Substitutions in a nanobody directed at a bacterial DUF1971 protein

The starting design is a 116-residue nanobody, modelled with its three CDR loops against a bacterial DUF1971 domain-containing protein.

Starting design: QVQLQESGGGLVQAGGSLRLSCAASGNINDDWVLGWYRQAPGKEREFVAGIYLTATKSADSVKGRFTISRDNAKNTVYLQMNSLKPEDTAVYYCAAFDPSEFYQYWGQGTQVTVSS

Target: MNSLPDHVQQYSTSPVFTEETVPKGLLKNHNTKSGVWGLICVSEGELEYTIEDKEVHILNPNKKGVVEPEIKHHIKPLGSVSFYIKFFK

In silico complex, binder last:
Amino acid sequence: MNSLPDHVQQYSTSPVFTEETVPKGLLKNHNTKSGVWGLICVSEGELEYTIEDKEVHILNPNKKGVVEPEIKHHIKPLGSVSFYIKFFK
Amino acid sequence: QVQLQESGGGLVQAGGSLRLSCAASGNINDDWVLGWYRQAPGKEREFVAGIYLTATKSADSVKGRFTISRDNAKNTVYLQMNSLKPEDTAVYYCAAFDPSEFYQYWGQGTQVTVSS
């Protein structure tokens, strides 16, 4: 996965999600809006982050997930997990 | 495009109660995550409470005092604030996260002032 570009700025952050509160839309392949980057931050546990047809990453408190604009991706909790997303544009 | 409009803020004495409302205009469905944040003078905006379907979560500083709820028929989210303290004084913002677009919308905020 690519790094966040130096020119984007954080404009928002999601609520904290758990394996019980993660929105269904994040568990299915979906695209981000044009020009919007995400940073998936895991506070506790593990999260599988899949970039369709390219990469699979296991995220944890020491490994964040970078979500590029317009890529198809989804996530999957791997047991108990707590995470949130920072949004940049 | 979704717009969020908060209401119900105001001045209240410590120990009192207040109910905030946030009406959403536009297409919001039950997979959106709705929430409340607050920003006190000189501080960063902080999470207060969130709701997804029937599941809720609150910040430790407000647990047992604040309750978030949602009325899907009215496209509205509420924050019931009880046992208010001067430390709860802040601008309260409604937020809505669209997971299909990976995007968060914000309201303009409503002032809550708790006098001692």
């Amino acid at each position: 996965m690519n790094s966040l570009p130096d020119h984007v700025q954080q404009y928002s952050t999601s609520p904290v999600f758990t394996e019980e509160t993660v929105p269904k839309g994040l568990l299915k392949n979906h695209n981000t809006k044009s020009g919007v980057w995400g940073l998936i931050c895991v506070s506790e546990g593990e999260l599988e982050y899949t970039i369709e047809d390219k990469e699979v990453h296991i995220l944890n408190p020491n490994k964040k997930g970078v979500v590029e604009p317009e890529i198809k991706h989804h996530i999957k909790p791997l047991g108990s997990v707590s995470f949130y997303i920072k949004f940049f544009k | 495009q979704v717009q969020l409009q908060e209401s119900g803020g105001g001045l209240v004495q410590a120990g009192g109660s207040l109910r905030l409302s946030c009406a959403a205009s536009g297409n919001i469905n039950d997979d959106w995550v709705l929430g409340w944040y607050r920003q006190a003078p000189g501080k960063e905006r902080e999470f207060v409470a969130g709701i997804y379907l029937t599941a809720t979560k609150s910040a430790d500083s407000v647990k047992g005092r604040f309750t978030i709820s949602r009325d899907n028929a009215k496209n509205t989210v509420y924050l019931q604030m009880n046992s208010l303290k001067p430390e709860d004084t802040a601008v309260y913002y409604c937020a809505a996260f669209d997971p299909s677009e990976f995007y968060q919308y914000w309201g303009q905020g409503t002032q809550v002032t708790v006098s001692s």

Numbering is sequential along each chain and follows no antibody scheme. All structures and outcomes here come from computation, not from experimental measurement.

Binder Asp31, Val33, Tyr52 and Pro99 gather around target Pro23, where a loop enters the helix bearing Lys24, Gly25 and Leu26. In CDR3, binder Phe97 and Phe102 cover target Leu26 and Phe87, while their neighbours reach target Lys33 and the strand from Tyr11 to Thr13. Each variant is built on the running best, initially this design, and replaces it only if predicted to bind better.

(1) Should the binder carry p.Val33Asp, its affinity is predicted to fall. Valine lies against target Pro15, Phe17 and Pro23. The variant cannot be placed reliably, but a carboxylate probably suits these nonpolar rings poorly.

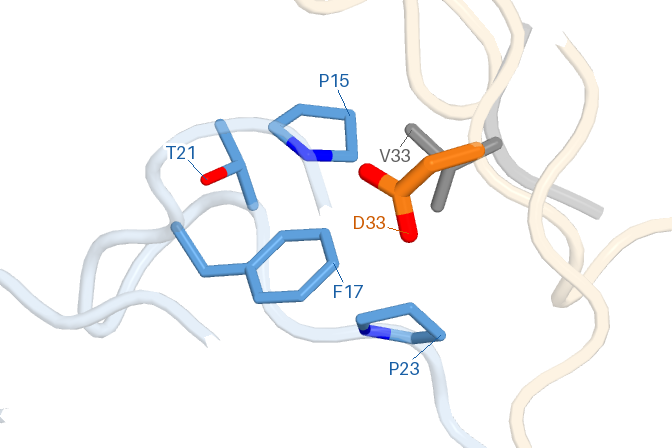
Binder p.Val33Asp, overlaid on the earlier pose, with the old side chain gray, the new orange, and target Pro15, Phe17, Thr21 and Pro23 blue. Here and below, any dashes link polar atoms that lie close in one sampled model; the text counts only contacts that most of the models share.

(2) With p.Pro99Thr, predicted binding stays about where it is. Proline touches target Pro23, Gly25 and Leu26, whereas threonine keeps only Pro23. The pose shifts and binder Asp31 loses its hydrogen bonds, perhaps offset by a new one from binder Phe102's backbone to target Ser12.

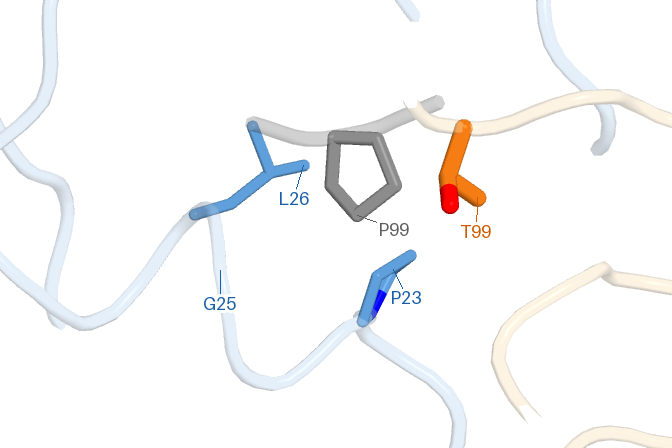
Binder p.Pro99Thr beside target Pro23, Gly25 and Leu26.

(3) The binder is altered by p.Ser100Gly and p.Tyr105Trp, and its modelled grip is much as before. Serine only grazes target His30 and Asn31, while tyrosine hydrogen-bonds to target Lys33. The new pose is too uncertain to explain the tolerance.

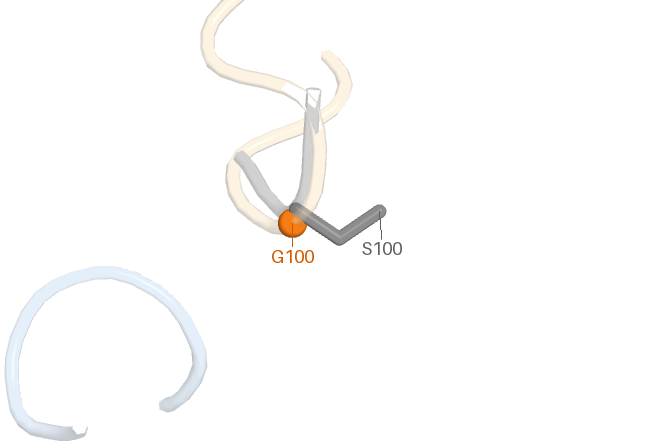
Binder p.Ser100Gly, with no target residue near enough to draw.

(4) The p.Asp31Ala variant is expected to be about as able to bind. Aspartate rests on target Pro23 and Lys24 and hydrogen-bonds to the backbone of Lys24 and Gly25. Alanine's contacts are unresolved, but the carboxylate seems dispensable in this design.

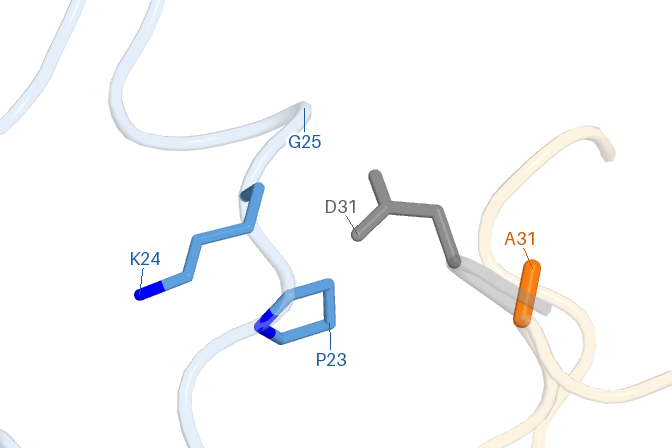
Binder p.Asp31Ala beside target Pro23, Lys24 and Gly25.

(5) On this prediction, p.Tyr52Phe would make binding weaker. Tyrosine lies along target Thr21, Val22 and Pro23 and hydrogen-bonds to the Lys24 backbone. Phenylalanine lacks only the hydroxyl, which implicates that bond, although no dependable pose confirms this.

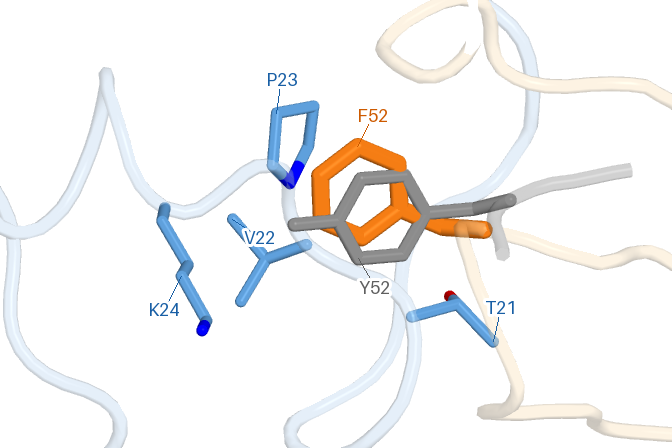
Binder p.Tyr52Phe against target Thr21 through Lys24.

(6) Set against the running best, the p.Phe102Met variant is predicted to bind about equally. Phenylalanine reaches target Leu26, Thr32, Gly38, Val67, Ile85 and Phe87. Methionine retains just Leu26 and Phe87, and binder Asp31 loses its hydrogen bonds, so the ring's broad coverage apparently adds little.

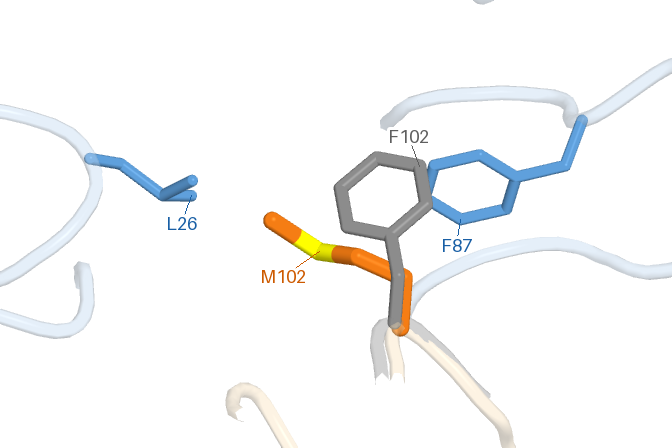
Binder p.Phe102Met near target Leu26 and Phe87, with the old binder overlaid on the new pose.

(7) Should the binder carry p.Glu101Asn, its computed affinity holds roughly steady. Glutamate leans on target Lys33, and their backbones share a hydrogen bond. Such a bond could survive a change of side chain, though the variant's placement is uncertain.

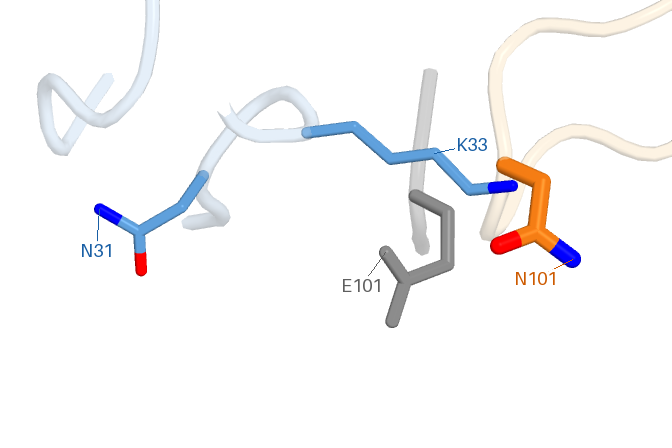
Binder p.Glu101Asn beside target Asn31 and Lys33.

(8) With p.Tyr52Asn, predicted binding goes down. No trustworthy pose emerges, but asparagine, although polar, is probably too short both to cover target Thr21 through Pro23 and to reach the Lys24 backbone.

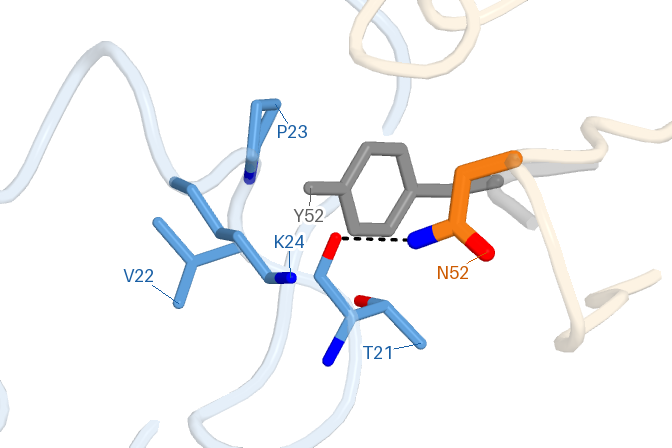
Binder p.Tyr52Asn with target Thr21 through Lys24.

(9) The binder is altered by p.Pro99Arg, and its modelled grip loosens. Arginine's contacts are undetermined. Since threonine is tolerated, the space beside target Pro23, Gly25 and Leu26 may accept a compact residue more readily than a long, charged one.

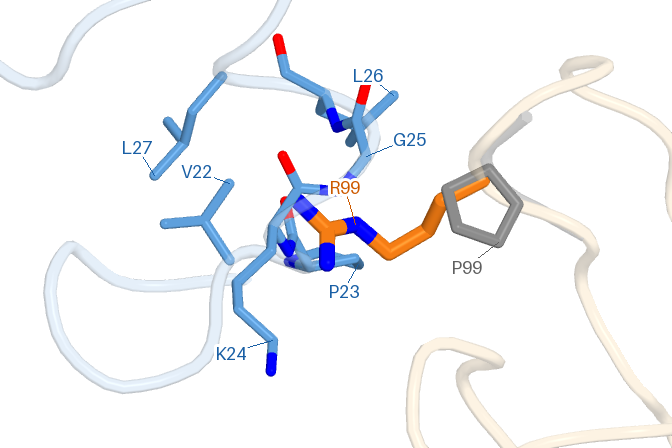
Binder p.Pro99Arg, overlaid on the earlier pose, with target Val22 through Leu27.

(10) The p.Tyr103His variant is expected to be better able to bind, and becomes the running best. Tyrosine contacts target Tyr11, Lys33 and Val36, while the smaller histidine merely brushes Ser12. Binder Phe97 trades target Leu26 for Ser14, and binder Phe102 leaves target Ile85. These contacts do not explain the gain.

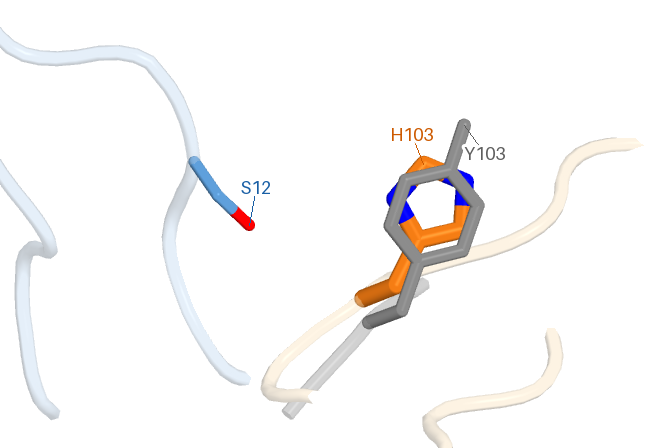
Binder p.Tyr103His near target Ser12, with the old binder overlaid on the new pose.

(11) On this prediction, p.Asp31Tyr with p.Lys57His would make binding far weaker. Beforehand, aspartate hydrogen-bonds to the backbone of target Lys24 and Gly25, and lysine rests on target Thr18. Either new ring might fit badly, but the pose is unresolved and neither substitution is tested alone.

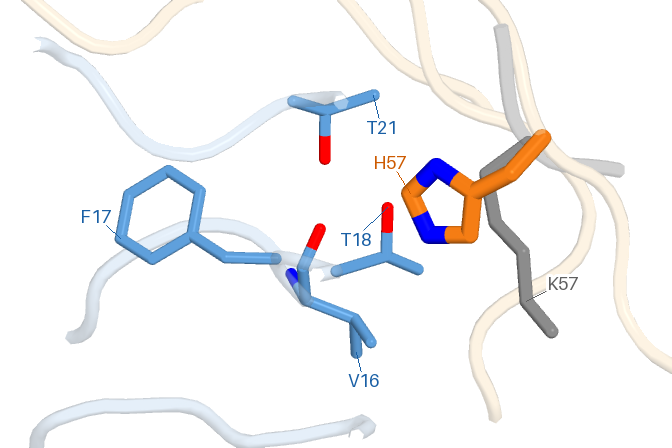
Binder p.Lys57His with target Val16, Phe17, Thr18 and Thr21.

(12) Compared with the running best, the variant carrying p.Asp31Gln and p.Pro99Phe is predicted to bind far more weakly. Aspartate bonds to the backbone of the target helix, and proline meets target Pro23 and Leu26. Larger residues may crowd this corner, though no reliable model shows which is responsible.

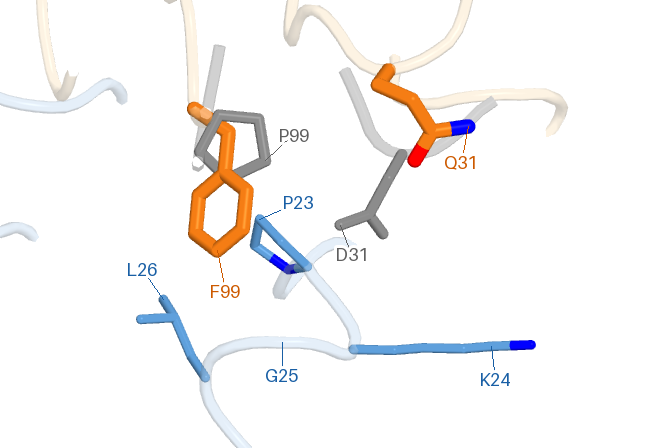
Binder p.Pro99Phe and p.Asp31Gln around target Pro23 through Leu26.

(13) Should the binder carry p.Trp32Tyr and p.Phe102Asp, its predicted affinity rises greatly, and both are carried forward. Neither residue at position 32 touches the target consistently. Position 102 gives up target Leu26 and a backbone bond to Ser12, keeps Phe87, and gains a hydrogen bond to His30. Elsewhere, binder Asp31, Phe47 and Lys57 settle against target Lys24, Pro15 and Val16, respectively. A carboxylate is a good partner for histidine and may explain the gain, but the substitutions are not separated.

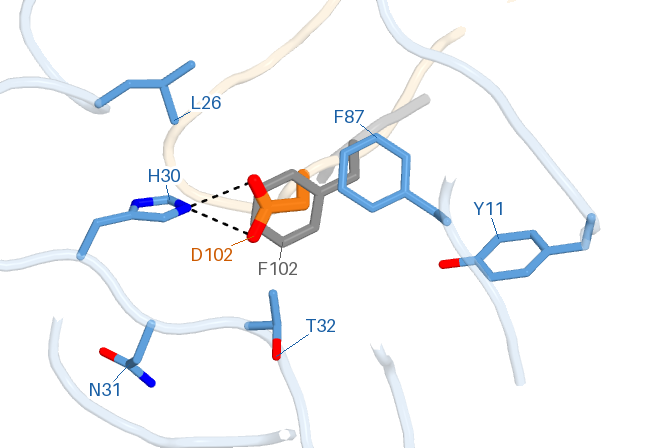
Binder p.Phe102Asp among target Tyr11, Leu26, His30, Asn31, Thr32 and Phe87.

(14) With p.Gln104Met, predicted binding goes up, and the substitution joins the running best. Glutamine's hydrogen bond to the backbone of target Thr13 gives way to packing against Ser14 and Pro15. Flexible, nonpolar methionine plausibly fits the proline ring and costs less to remove from water.

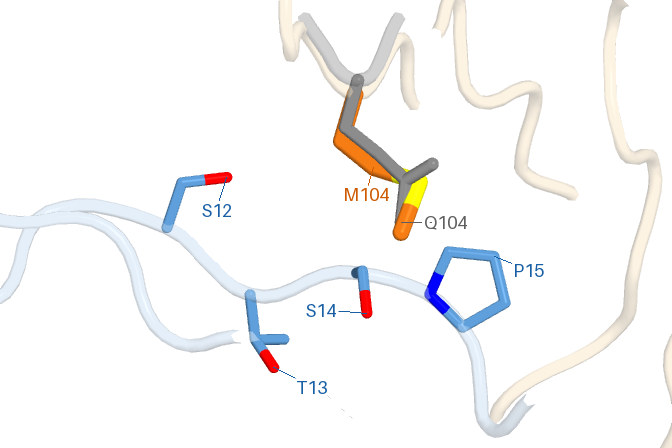
Binder p.Gln104Met along target Ser12 through Pro15.

(15) The binder is altered by p.Tyr52Gly and p.Asp102Val, and its modelled grip loosens sharply. Glycine scarcely reaches target Thr21, and valine keeps target Phe87 but cannot bond to His30. New contacts, including a hydrogen bond from binder Tyr37 to the backbone of target Ser14, evidently do not compensate.

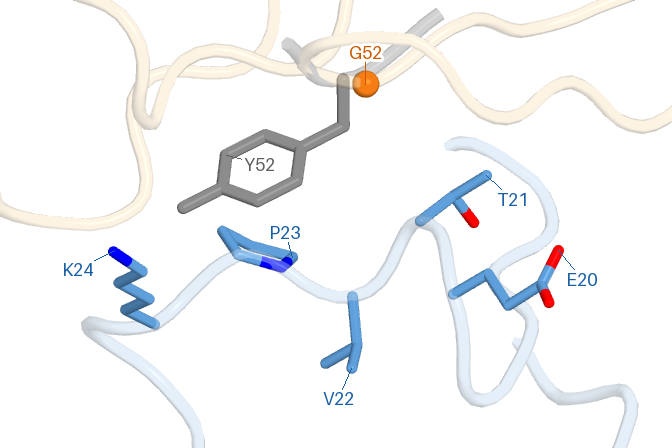
Binder p.Tyr52Gly with target Glu20 through Lys24.

(16) On its own, p.Tyr52Gly is expected to leave the binder less able to bind. The ring's packing and its bond to target Lys24 disappear, while binder Phe47 and Pro99 leave target Pro15 and Leu26, respectively. The loss is smaller than in the preceding variant, suggesting that valine at 102 has its own cost.

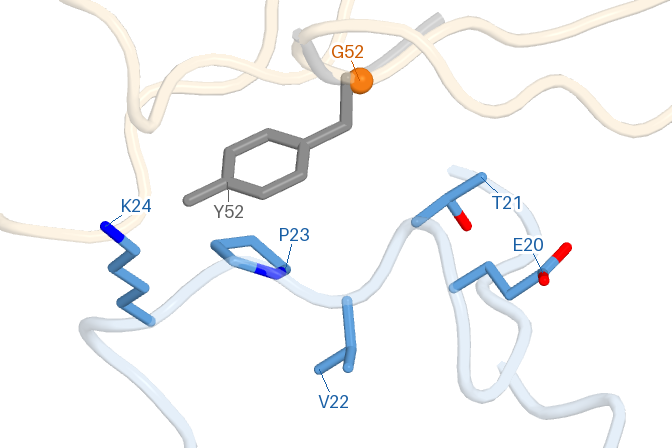
Binder p.Tyr52Gly beside target Glu20, Thr21, Val22, Pro23 and Lys24.

(17) On this prediction, p.Asp102Gly with p.Met104Gln would make binding much weaker. Glycine exchanges target His30 and Phe87 for a backbone bond to Ser12, and glutamine only skims target Ser12 and Pro15. The pose shifts, taking binder Phe47 off target Pro15 and Val16, and binder Lys57 off Val16. Both substitutions probably contribute.

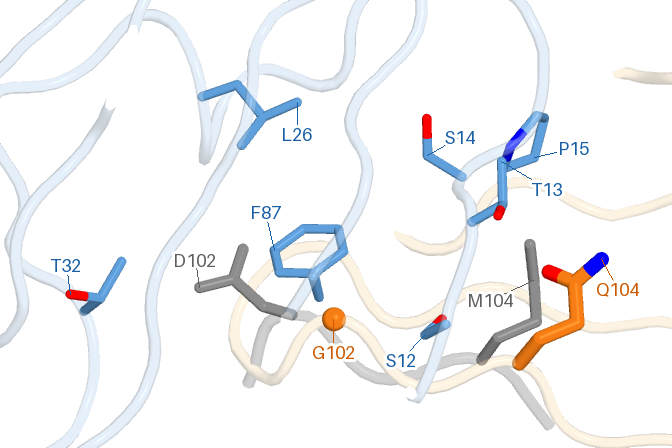
Binder p.Asp102Gly and p.Met104Gln with target Ser12 through Pro15, Leu26, Thr32 and Phe87.

(18) Against the running best, the p.Lys57Glu variant is predicted to bind more weakly. Lysine spans target Val16 and Thr18, whereas glutamate keeps only Thr18, and binder Phe47 loses target Pro15. The shorter hydrocarbon stem, the reversed charge or both may be responsible.

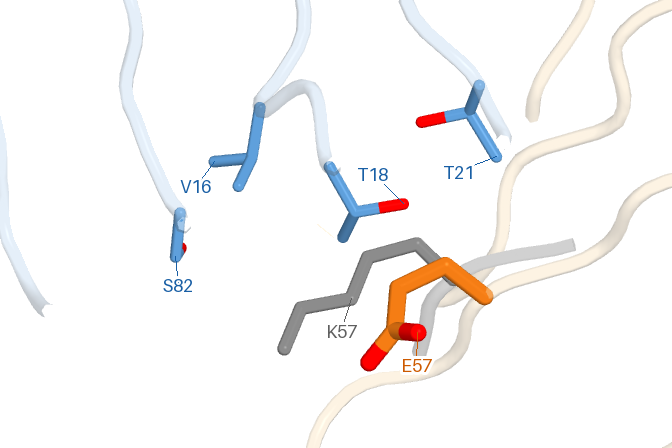
Binder p.Lys57Glu near target Val16, Thr18, Thr21 and Ser82.

(19) Should the binder carry p.Asp102Glu and p.Met104Arg, its computed affinity falls steeply. Glutamate keeps target His30 and Phe87 and adds packing on Thr32 and hydrogen bonds with Tyr11 and Lys33. Arginine keeps target Ser14 and Pro15 and bonds to the Thr13 backbone. However, binder Phe47 loses target Pro15 and Val16, and binder Lys57 loses Val16. The longer side chains may gain local contacts at the expense of the wider fit.

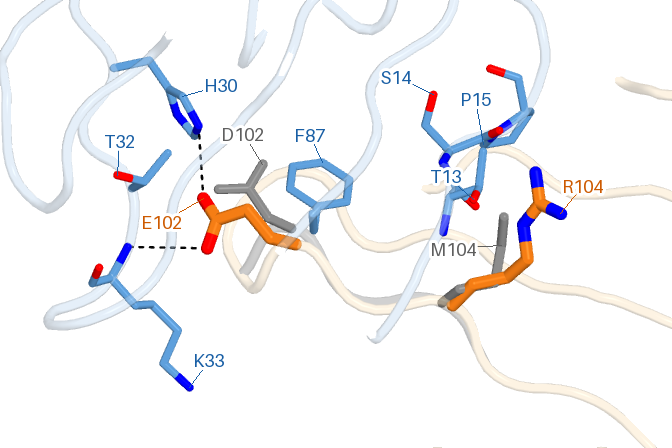
Binder p.Asp102Glu and p.Met104Arg with target Thr13 through Pro15, His30, Thr32, Lys33 and Phe87.

The best design overall is variant 14, which carries p.Trp32Tyr, p.Phe102Asp, p.Tyr103His and p.Gln104Met. Its interface is modelled with confidence, and it is predicted to bind far better than the starting design.

Final design: QVQLQESGGGLVQAGGSLRLSCAASGNINDDYVLGWYRQAPGKEREFVAGIYLTATKSADSVKGRFTISRDNAKNTVYLQMNSLKPEDTAVYYCAAFDPSEDHMYWGQGTQVTVSS

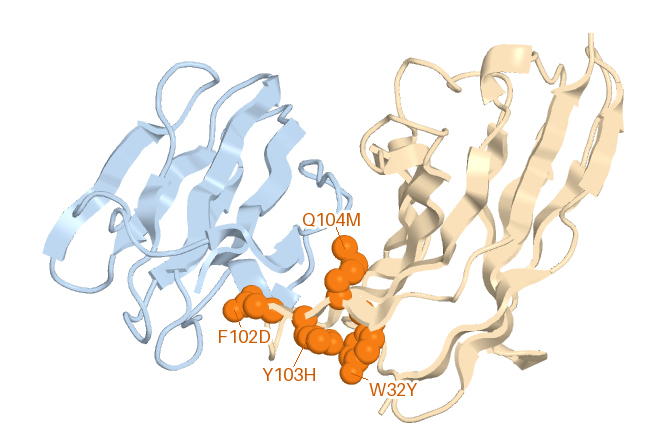
The final complex, with the target pale blue, the binder pale orange and side chains that differ from the start as orange spheres.

The predictions favor a binder that covers the target from Ser14 to Leu26, mainly by close packing. On the binder, this means nonpolar valine at 33, tyrosine with both ring and hydroxyl at 52, lysine rather than glutamate at 57, a compact residue at 99 and methionine at 104. Binder Phe47 and Phe97 add aromatic packing, though neither is varied. The predictions also favor histidine over tyrosine at 103 and, alongside binder Tyr32, a short carboxylate at 102 that reaches target His30 while resting on Phe87.

They disfavor aspartate at 33, arginine at 99 and every replacement tried for binder Tyr52. Larger residues at 31 and replacements for binder Asp102 also warrant caution, although that evidence comes from paired substitutions. Extra local contacts appear to be a poor trade when they cost the packing on target Pro15 and Val16.